Sequence changes in a minibinder designed against the BRCT domain of mouse PAX-interacting protein 1

Target, the BRCT domain of mouse PAX-interacting protein 1: PGGKPCSQHIISVTGFVDNDRDDLKLMAYLAGAKYTGYLCRSNTVLICKEPSGLKYEKAKEWRIPCVNAQWLGDILLGNFEALRQVQYS

Starting binder: SAARAKRIAELKRRVDDLGVRIMEILEKQGLVSKRTKDIFAQIHDRVMDSDDPLAAFRNVVAERSKKETDERAKRMLRIMERQIRKAAQ

Structure prediction before any mutation:
């Protein structure tokens, strides 16, 4: 059931605007994830353009994994080894 | 134009940071619920789709405040309005 690789994820993003943000939102949907524009403690992953900024700092404080956009792209292309990658810790 | 696009991107980064601060306040005041998160997400999405994000944030919050009947959501909207006002100064 489902069969979506990110169905347990609630994704937020930081550092992306306009088309880049819209693309990530669509990619999150295609991977089966929930997406929020905000970040709160219930989010499960933060996709970061850079390892900086207030969202990034809060994600680290709350121990939410921080990854780059390639992480989600790799998962959509079927490379599920990306699920084990830690890009920013 | 490139100057306009740069200004819009900067305003959206400011709105994103403001959203993180607002969510922290909501958490500390016990105002986070499924309903308030849903409303916040809807507002955030509309604002991030706008070419004038701070004005959109103010207007959408004011518009929603006129209709909202849930007390927790009304408190959230007042907090949002105050934080938007502070950010404009």
């Amino acid at each position: 059931p489902g069969g979506k690789p990110c169905s347990q994820h609630i994704i937020s993003v930081t550092g992306f605007v306009d088309n880049d943000r819209d693309d990530l939102k669509l990619m999150a949907y295609l991977a089966g994830a929930k997406y929020t524009g905000y970040l709160c403690r219930s989010n499960t992953v933060l996709i970061c353009k850079e390892p900086s900024g207030l969202k990034y700092e809060k994600a680290k404080e709350w121990r939410i994994p921080c990854v780059n956009a390639q992480w989600l792209g790799d998962i959509l292309l079927g490379n599920f080894e990306a699920l084990r990658q830690v890009q920013y810790s | 134009s490139a100057a306009r696009a740069k200004r819009i991107a900067e305003l959206k980064r400011r709105v994103d940071d403001l959203g993180v601060r607002i969510m922290e306040i909501l958490e500390k005041q016990g105002l986070v619920s499924k309903r308030t998160k849903d409303i916040f997400a809807q507002i955030h999405d509309r604002v991030m789709d706008s070419d004038d994000p701070l004005a959109a944030f103010r207007n959408v919050v004011a518009e929603r405040s006129k209709k909202e009947t849930d007390e927790r959501a009304k408190r959230m909207l007042r907090i949002m309005e105050r934080q938007i006002r502070k950010a404009a100064q």

All structures and binding outcomes below are computed predictions, and none has been measured.

Round 1 applies D16L+V20Y to the starting binder, which serves as the first parent sequence. If these changes were made, binding would probably be severely compromised. In the first helix of the parent, Asp16 forms a salt bridge with target Lys55, and Val20 rests against target Leu54, Lys55 and Lys58. The variant has no reliable docked position. Leucine cannot pair with a charge and tyrosine may be too large for the valine site, but the two effects cannot be separated.

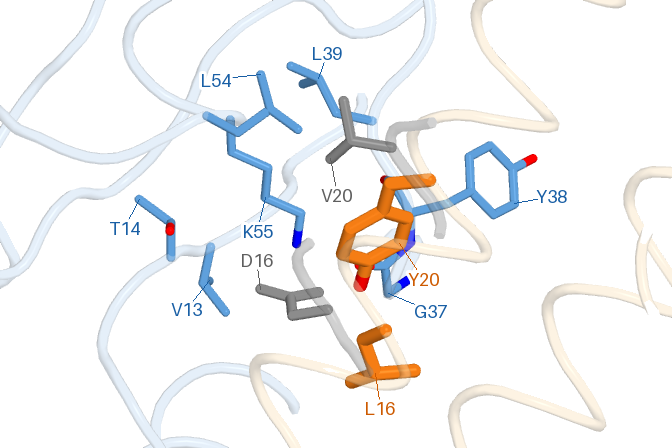
D16L+V20Y overlaid on the parent pose near target Thr14, Tyr38, Leu54 and Lys55, with old side chains in gray, new ones in orange and target residues in blue. Throughout, dashed lines are the polar contacts of just the one model drawn; the text follows the consensus of the predictions, so the two can differ.

Round 2 tests E27V. Under this change, the interface is predicted to become much weaker. Binder Glu27 lies against target Arg41 and forms a salt bridge with it, whereas the valine variant cannot be placed with confidence. A short, uncharged side chain offers arginine neither the reach nor the opposite charge of glutamate, which suggests that this pair is an anchor.

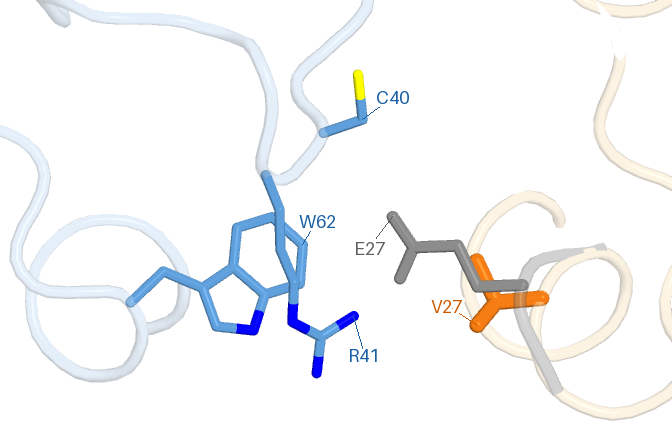
E27V beside target Cys40, Arg41 and Trp62.

Round 3 introduces D45I in the second helix. Modelled engagement of the target wanes. The salt bridge from binder Asp45 to target Lys25 gives way to a glancing isoleucine contact. Binder Ala41 also leaves target Tyr38, binder Asp49 moves away from target Arg21 and Asp22, and binder Lys12 approaches the like-charged target Arg21. These wider shifts may matter more than the lost bridge itself.

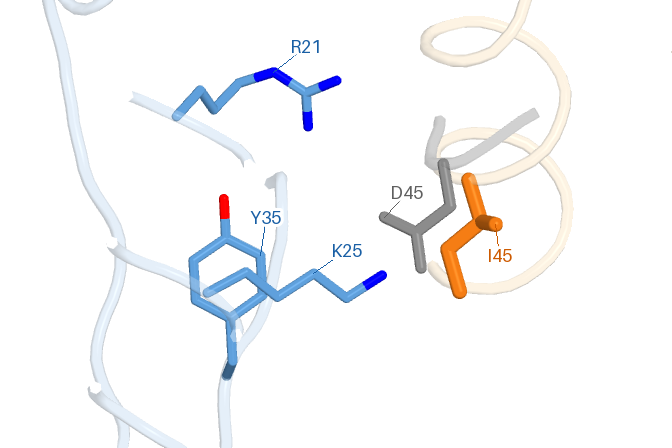
D45I beside target Arg21, Lys25 and Tyr35.

Round 4 combines V20T+M23Q. If both changes were made, binding would probably be greatly impaired. Binder Val20 normally meets target Leu54 and the hydrocarbon stems of Lys55 and Lys58, while binder Met23 lies on target Tyr38 and Cys40. No dependable complex emerges for the variant. Both replacements are similar in size to the originals but more polar, so a loss of hydrophobic packing is a plausible cause, although neither can be singled out.

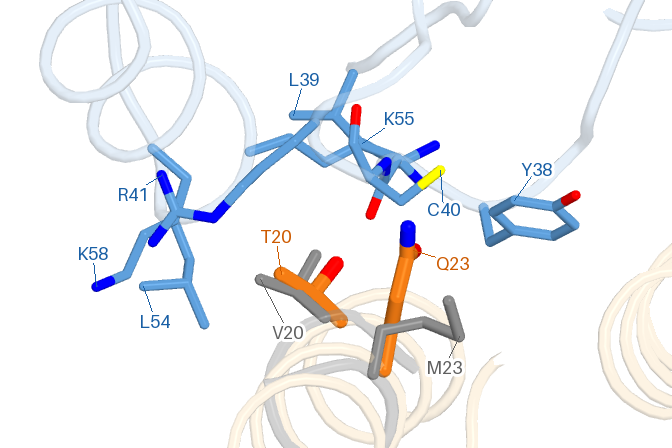
V20T+M23Q overlaid on the parent pose near target Tyr38, Cys40, Leu54, Lys55 and Lys58.

Round 5 examines K37N. With this change, the interface is expected to weaken. Binder Lys37 lies along target Tyr38 and donates a hydrogen bond to target Ser42. Asparagine keeps the tyrosine contact but loses the hydrogen bond, presumably because it is too short to serve both residues.

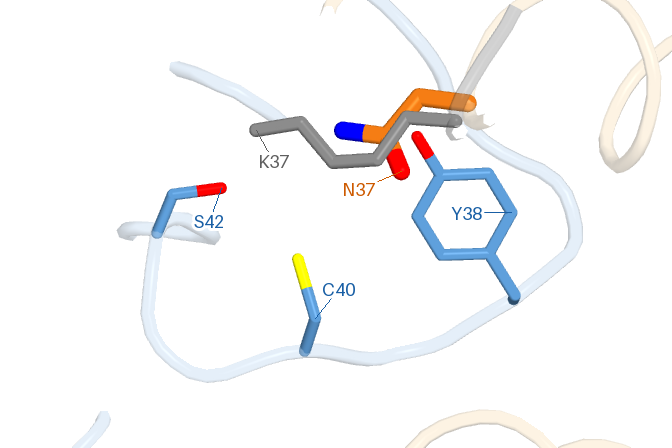
K37N beside target Tyr38, Cys40 and Ser42.

Round 6 pairs F40Y+D49I. Predicted engagement by this variant declines. Binder Tyr40 contacts target Tyr38 as Phe40 does, but neighboring Ala41 loses its hold on that ring. Binder Ile49 makes no lasting contact, giving up both the salt bridge of Asp49 with target Arg21 and its unfavorable proximity to target Asp22. Disturbed packing around target Tyr38 could be responsible, though the cost cannot be assigned to either change.

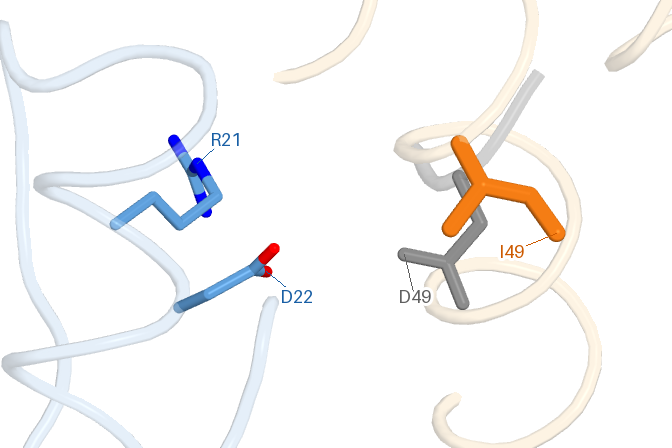
D49I beside target Arg21 and Asp22.

Round 7 makes E24K+K37R. If these changes were adopted, binding would probably suffer badly. In the parent, Glu24 packs and forms a salt bridge with target Lys58, and Lys37 spans target Tyr38 and Ser42. The variant finds no convincing binding position. Reversing the charge at position 24 would set one lysine against another, a likely source of repulsion, and the bulkier arginine at position 37 may add to the penalty.

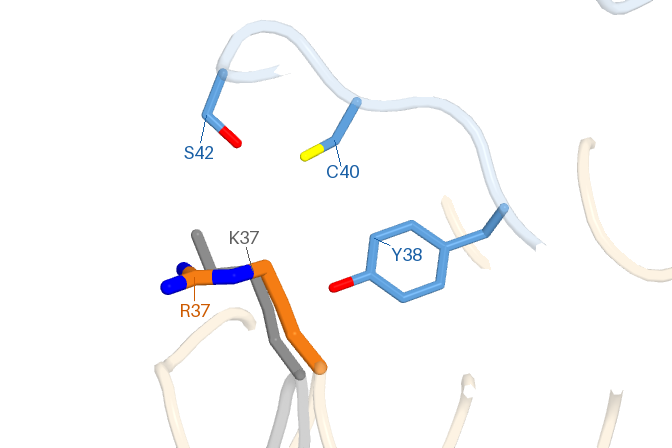
K37R beside target Tyr38, Cys40 and Ser42.

Round 8 tests D49E. Under this change, the modelled interface becomes neither appreciably stronger nor weaker. Unlike Asp49, binder Glu49 has no persistent partner, so the attraction to target Arg21 and the repulsion from target Asp22 disappear together. Binder Asp16 picks up a salt bridge with target Arg21. These effects may offset one another, and the parent sequence is retained.

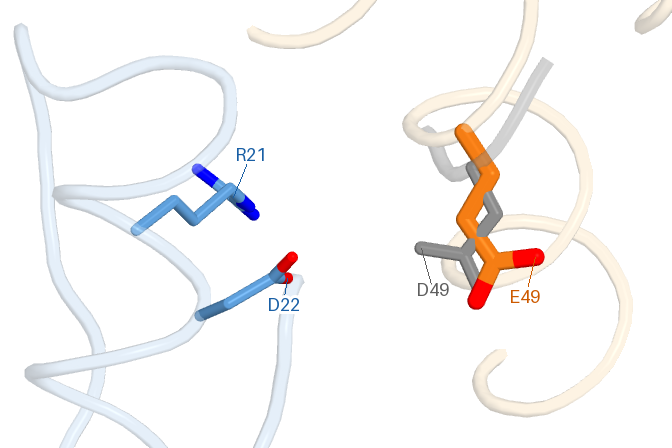
D49E beside target Arg21 and Asp22.

Round 9 introduces M23W. Engagement of the target is predicted to diminish. Binder Trp23 touches target Tyr38 and Cys40 just as methionine does, but the hydrogen bond from binder Lys37 to target Ser42 is lost. The large, rigid ring gains no new partner and may disturb the fit along this target loop.

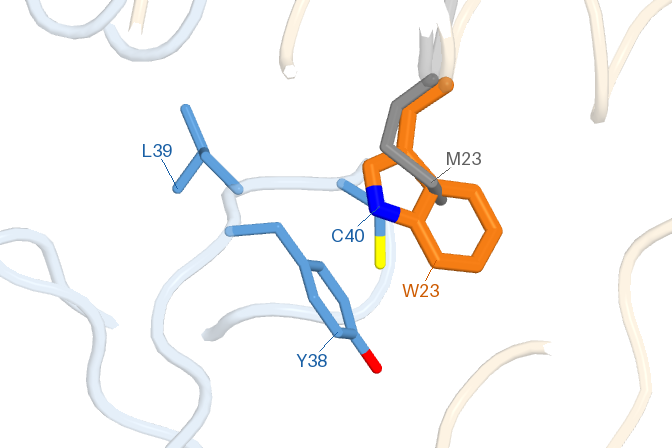
M23W beside target Tyr38, Leu39 and Cys40.

Round 10 combines M23F+K37R. If this pair were introduced, binding would probably be reduced. Binder Phe23 preserves the contacts with target Tyr38 and Cys40. Binder Arg37 only grazes target Tyr38, Cys40 and Ser42, without the packing and hydrogen bond that lysine provides. Either change could be at fault, but this is another weaker prediction in which the bond to Ser42 is missing.

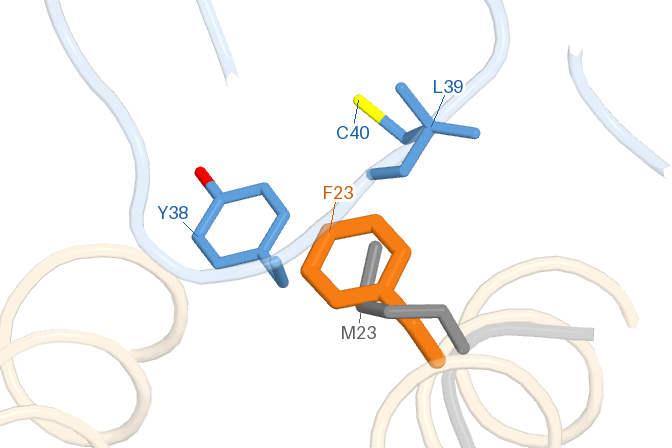
M23F beside target Tyr38, Leu39 and Cys40.

Round 11 applies E24K+E27Q. Under these changes, the interface is expected to weaken sharply. Binder Glu24 and Glu27 ordinarily pair with target Lys58 and Arg41, respectively, and the variant has no credible docking arrangement. One charge is reversed and the other neutralized. Together with rounds 2 and 7, this suggests that the basic target surface needs acidic partners here.

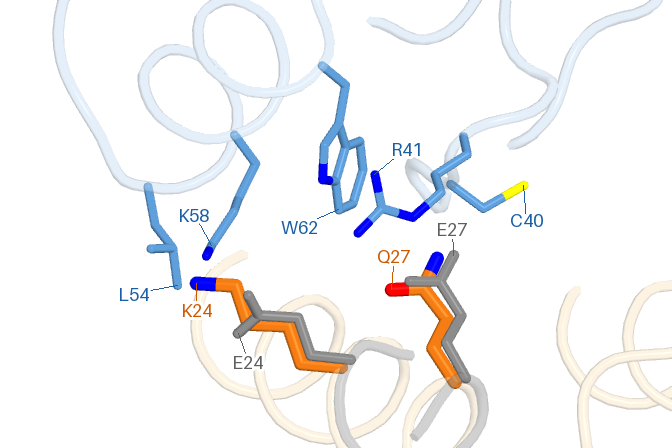
E24K+E27Q overlaid on the parent pose near target Arg41, Leu54, Lys58 and Trp62.

Round 12 examines D45Y. Computed engagement of the target persists essentially unchanged, and the parent sequence is kept. Binder Tyr45 only brushes target Lys25, so the salt bridge of Asp45 is gone. Binder Met48 and Asp49 lose target Arg21, and Asp49 also leaves target Asp22. The bridge to Lys25 thus appears dispensable. Unlike isoleucine in round 3, tyrosine leaves binder Ala41 on target Tyr38, which may account for the difference.

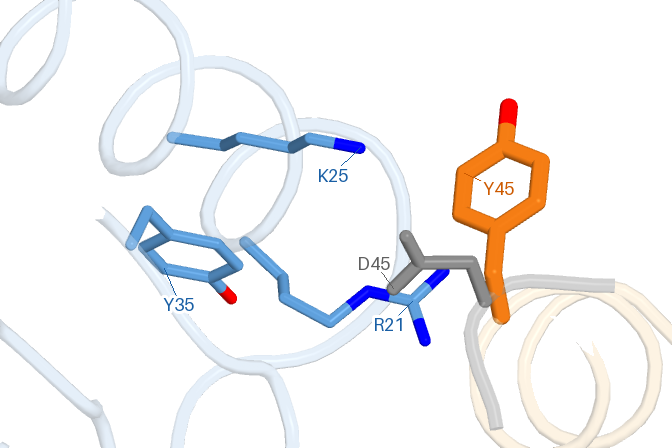
D45Y beside target Arg21, Lys25 and Tyr35.

Round 13 makes R13Q+D16E. If these changes were made, binding would probably be improved, and the variant becomes the parent sequence. Binder position 13 has no stable target contact before or after. Binder Glu16 keeps the packing and salt bridge with target Lys55, and also packs and forms a hydrogen bond with target Thr14. Binder Glu27 gains a hydrogen bond to the backbone of target Arg41, while binder Met48 loses target Arg21. The extra methylene of glutamate plausibly brings Thr14 within reach, but removing the positive charge at position 13 may also help.

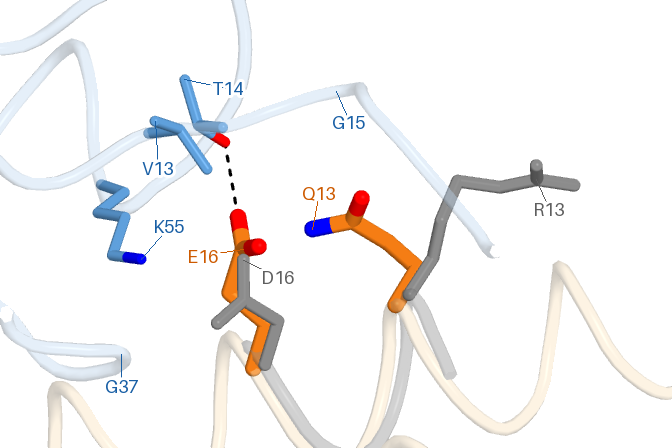
R13Q+D16E near target Val13, Thr14, Gly15 and Lys55.

Round 14 tests H44I. Under this change, the interface is predicted to become stronger, and Ile44 is carried forward. Both histidine and isoleucine sit against target Gly37. Glycine leaves the backbone exposed, and a nonpolar side chain may cover it more snugly than a polar ring. Target Arg21 gains a salt bridge from binder Asp45 and regains binder Met48. In exchange, binder Val20 loses target Lys58 and binder Glu27 loses its backbone hydrogen bond.

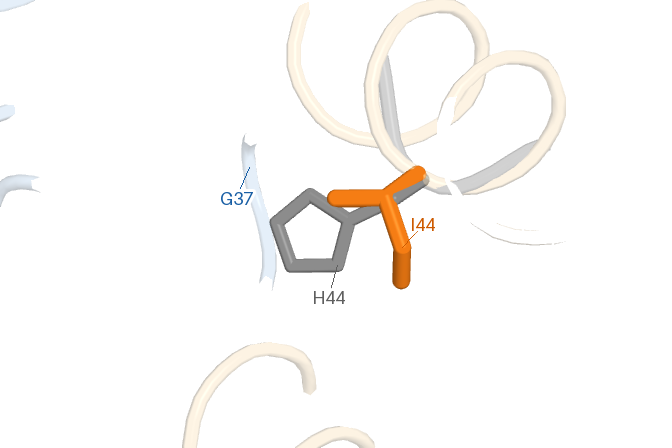
H44I beside target Gly37.

Round 15 introduces V47A. Modelled engagement intensifies, and this variant is the new parent sequence. Neither side chain at binder position 47 makes a steady target contact, so the effect is presumably indirect, perhaps through the helix preference of alanine or a resettling of the binder helices. Binder Val20 returns to target Lys58, and binder Glu27 recovers its bond to the backbone of target Arg41. The gain comes although binder Lys12 loses its salt bridge with target Asp18 and binder Glu24 nears the like-charged target Glu61.

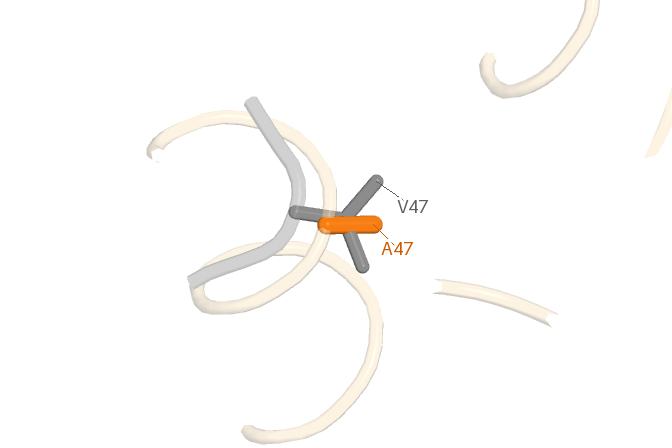
V47A, with no target residue near enough to be drawn.

Round 16 examines R21Y in the binder. If this change were made, binding would probably be compromised. Binder Arg21 rests on target Leu54, likely through its flexible hydrocarbon stem, and tyrosine does not sustain that contact. Binder Glu27 loses its packing and backbone hydrogen bond with target Arg41. Binder Lys12 gains target Val17 and Asp18 as binder Ala9 leaves Val17, suggesting an unfavorable shift of the first helix.

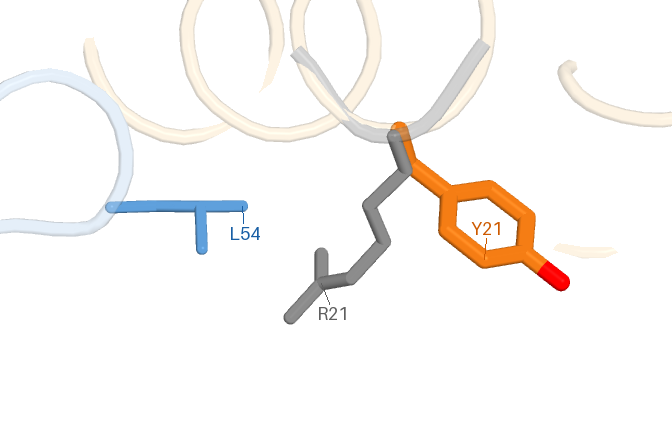
Binder R21Y beside target Leu54.

Round 17 combines E16K+K37L. Under these changes, the interface is expected to become far weaker. In the parent, Glu16 contacts target Thr14 and Lys55, and Lys37 contacts target Tyr38 and Ser42. The variant cannot be docked reliably. Lysine at position 16 would face a like charge, and the leucine side chain cannot form a hydrogen bond, so either or both may contribute.

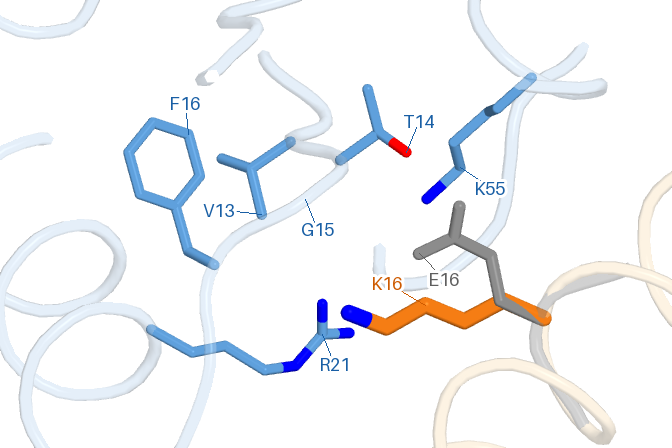
E16K overlaid on the parent pose near target Thr14, Gly15, Arg21 and Lys55.

Round 18 applies L54F+A56T to the third binder helix. Predicted engagement stays about the same, and the parent sequence stands. Neither position has a lasting target contact before or after, which may explain the tolerance. Binder Ala9 loses target Val17 and binder Met48 loses target Arg21 at no evident cost.

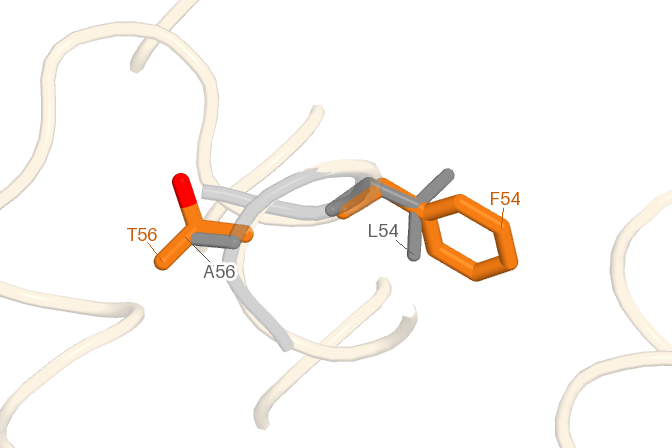
Binder L54F+A56T, with no target residue near enough to be drawn.

The best design overall is that of round 15, which carries R13Q+D16E+H44I+V47A. Its interface is modelled with confidence, and it is predicted to bind far better than the starting binder.

Final binder: SAARAKRIAELKQRVEDLGVRIMEILEKQGLVSKRTKDIFAQIIDRAMDSDDPLAAFRNVVAERSKKETDERAKRMLRIMERQIRKAAQ

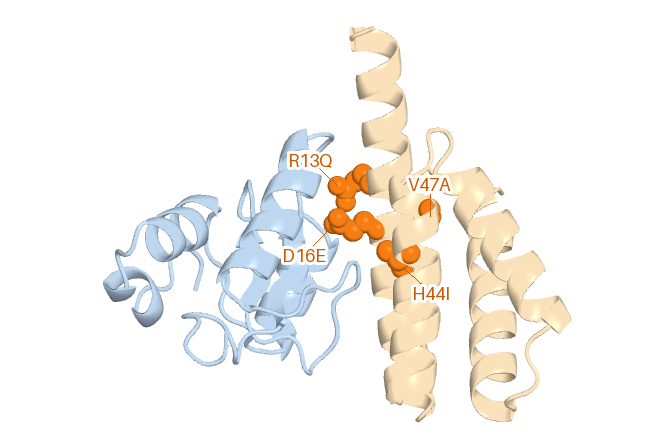
The final complex, with the target in pale blue, the binder in pale orange and side chains that differ from the start as orange spheres.

The predictions favor a first helix that presents acidic side chains to the basic surface of this target: Glu16 at target Thr14 and Lys55, Glu24 at target Lys58, and Glu27 at target Arg41. Between them, they favor moderately sized hydrophobic residues, with Val20 against target Leu54, Lys55 and Lys58, and Met23 against target Tyr38 and Cys40. Binder Asp17 and Arg21 add packing on target Leu54. The evidence for positions 16, 20 and 24 comes only from paired changes.

On the second helix, the predictions favor Lys37, long enough to lie on target Tyr38 and reach Ser42, with Phe40 and Ala41 packed on the same tyrosine. They also favor nonpolar Ile44 over target Gly37 and a small alanine at position 47, away from the interface. The salt bridges at binder positions 45 and 49 appear optional, although variants with isoleucine at either site fare worse. The models argue against removing or reversing the three acidic charges, making positions 20 and 23 polar together, placing aromatic rings at binder positions 21 or 23, and any change that breaks the hydrogen bond to target Ser42.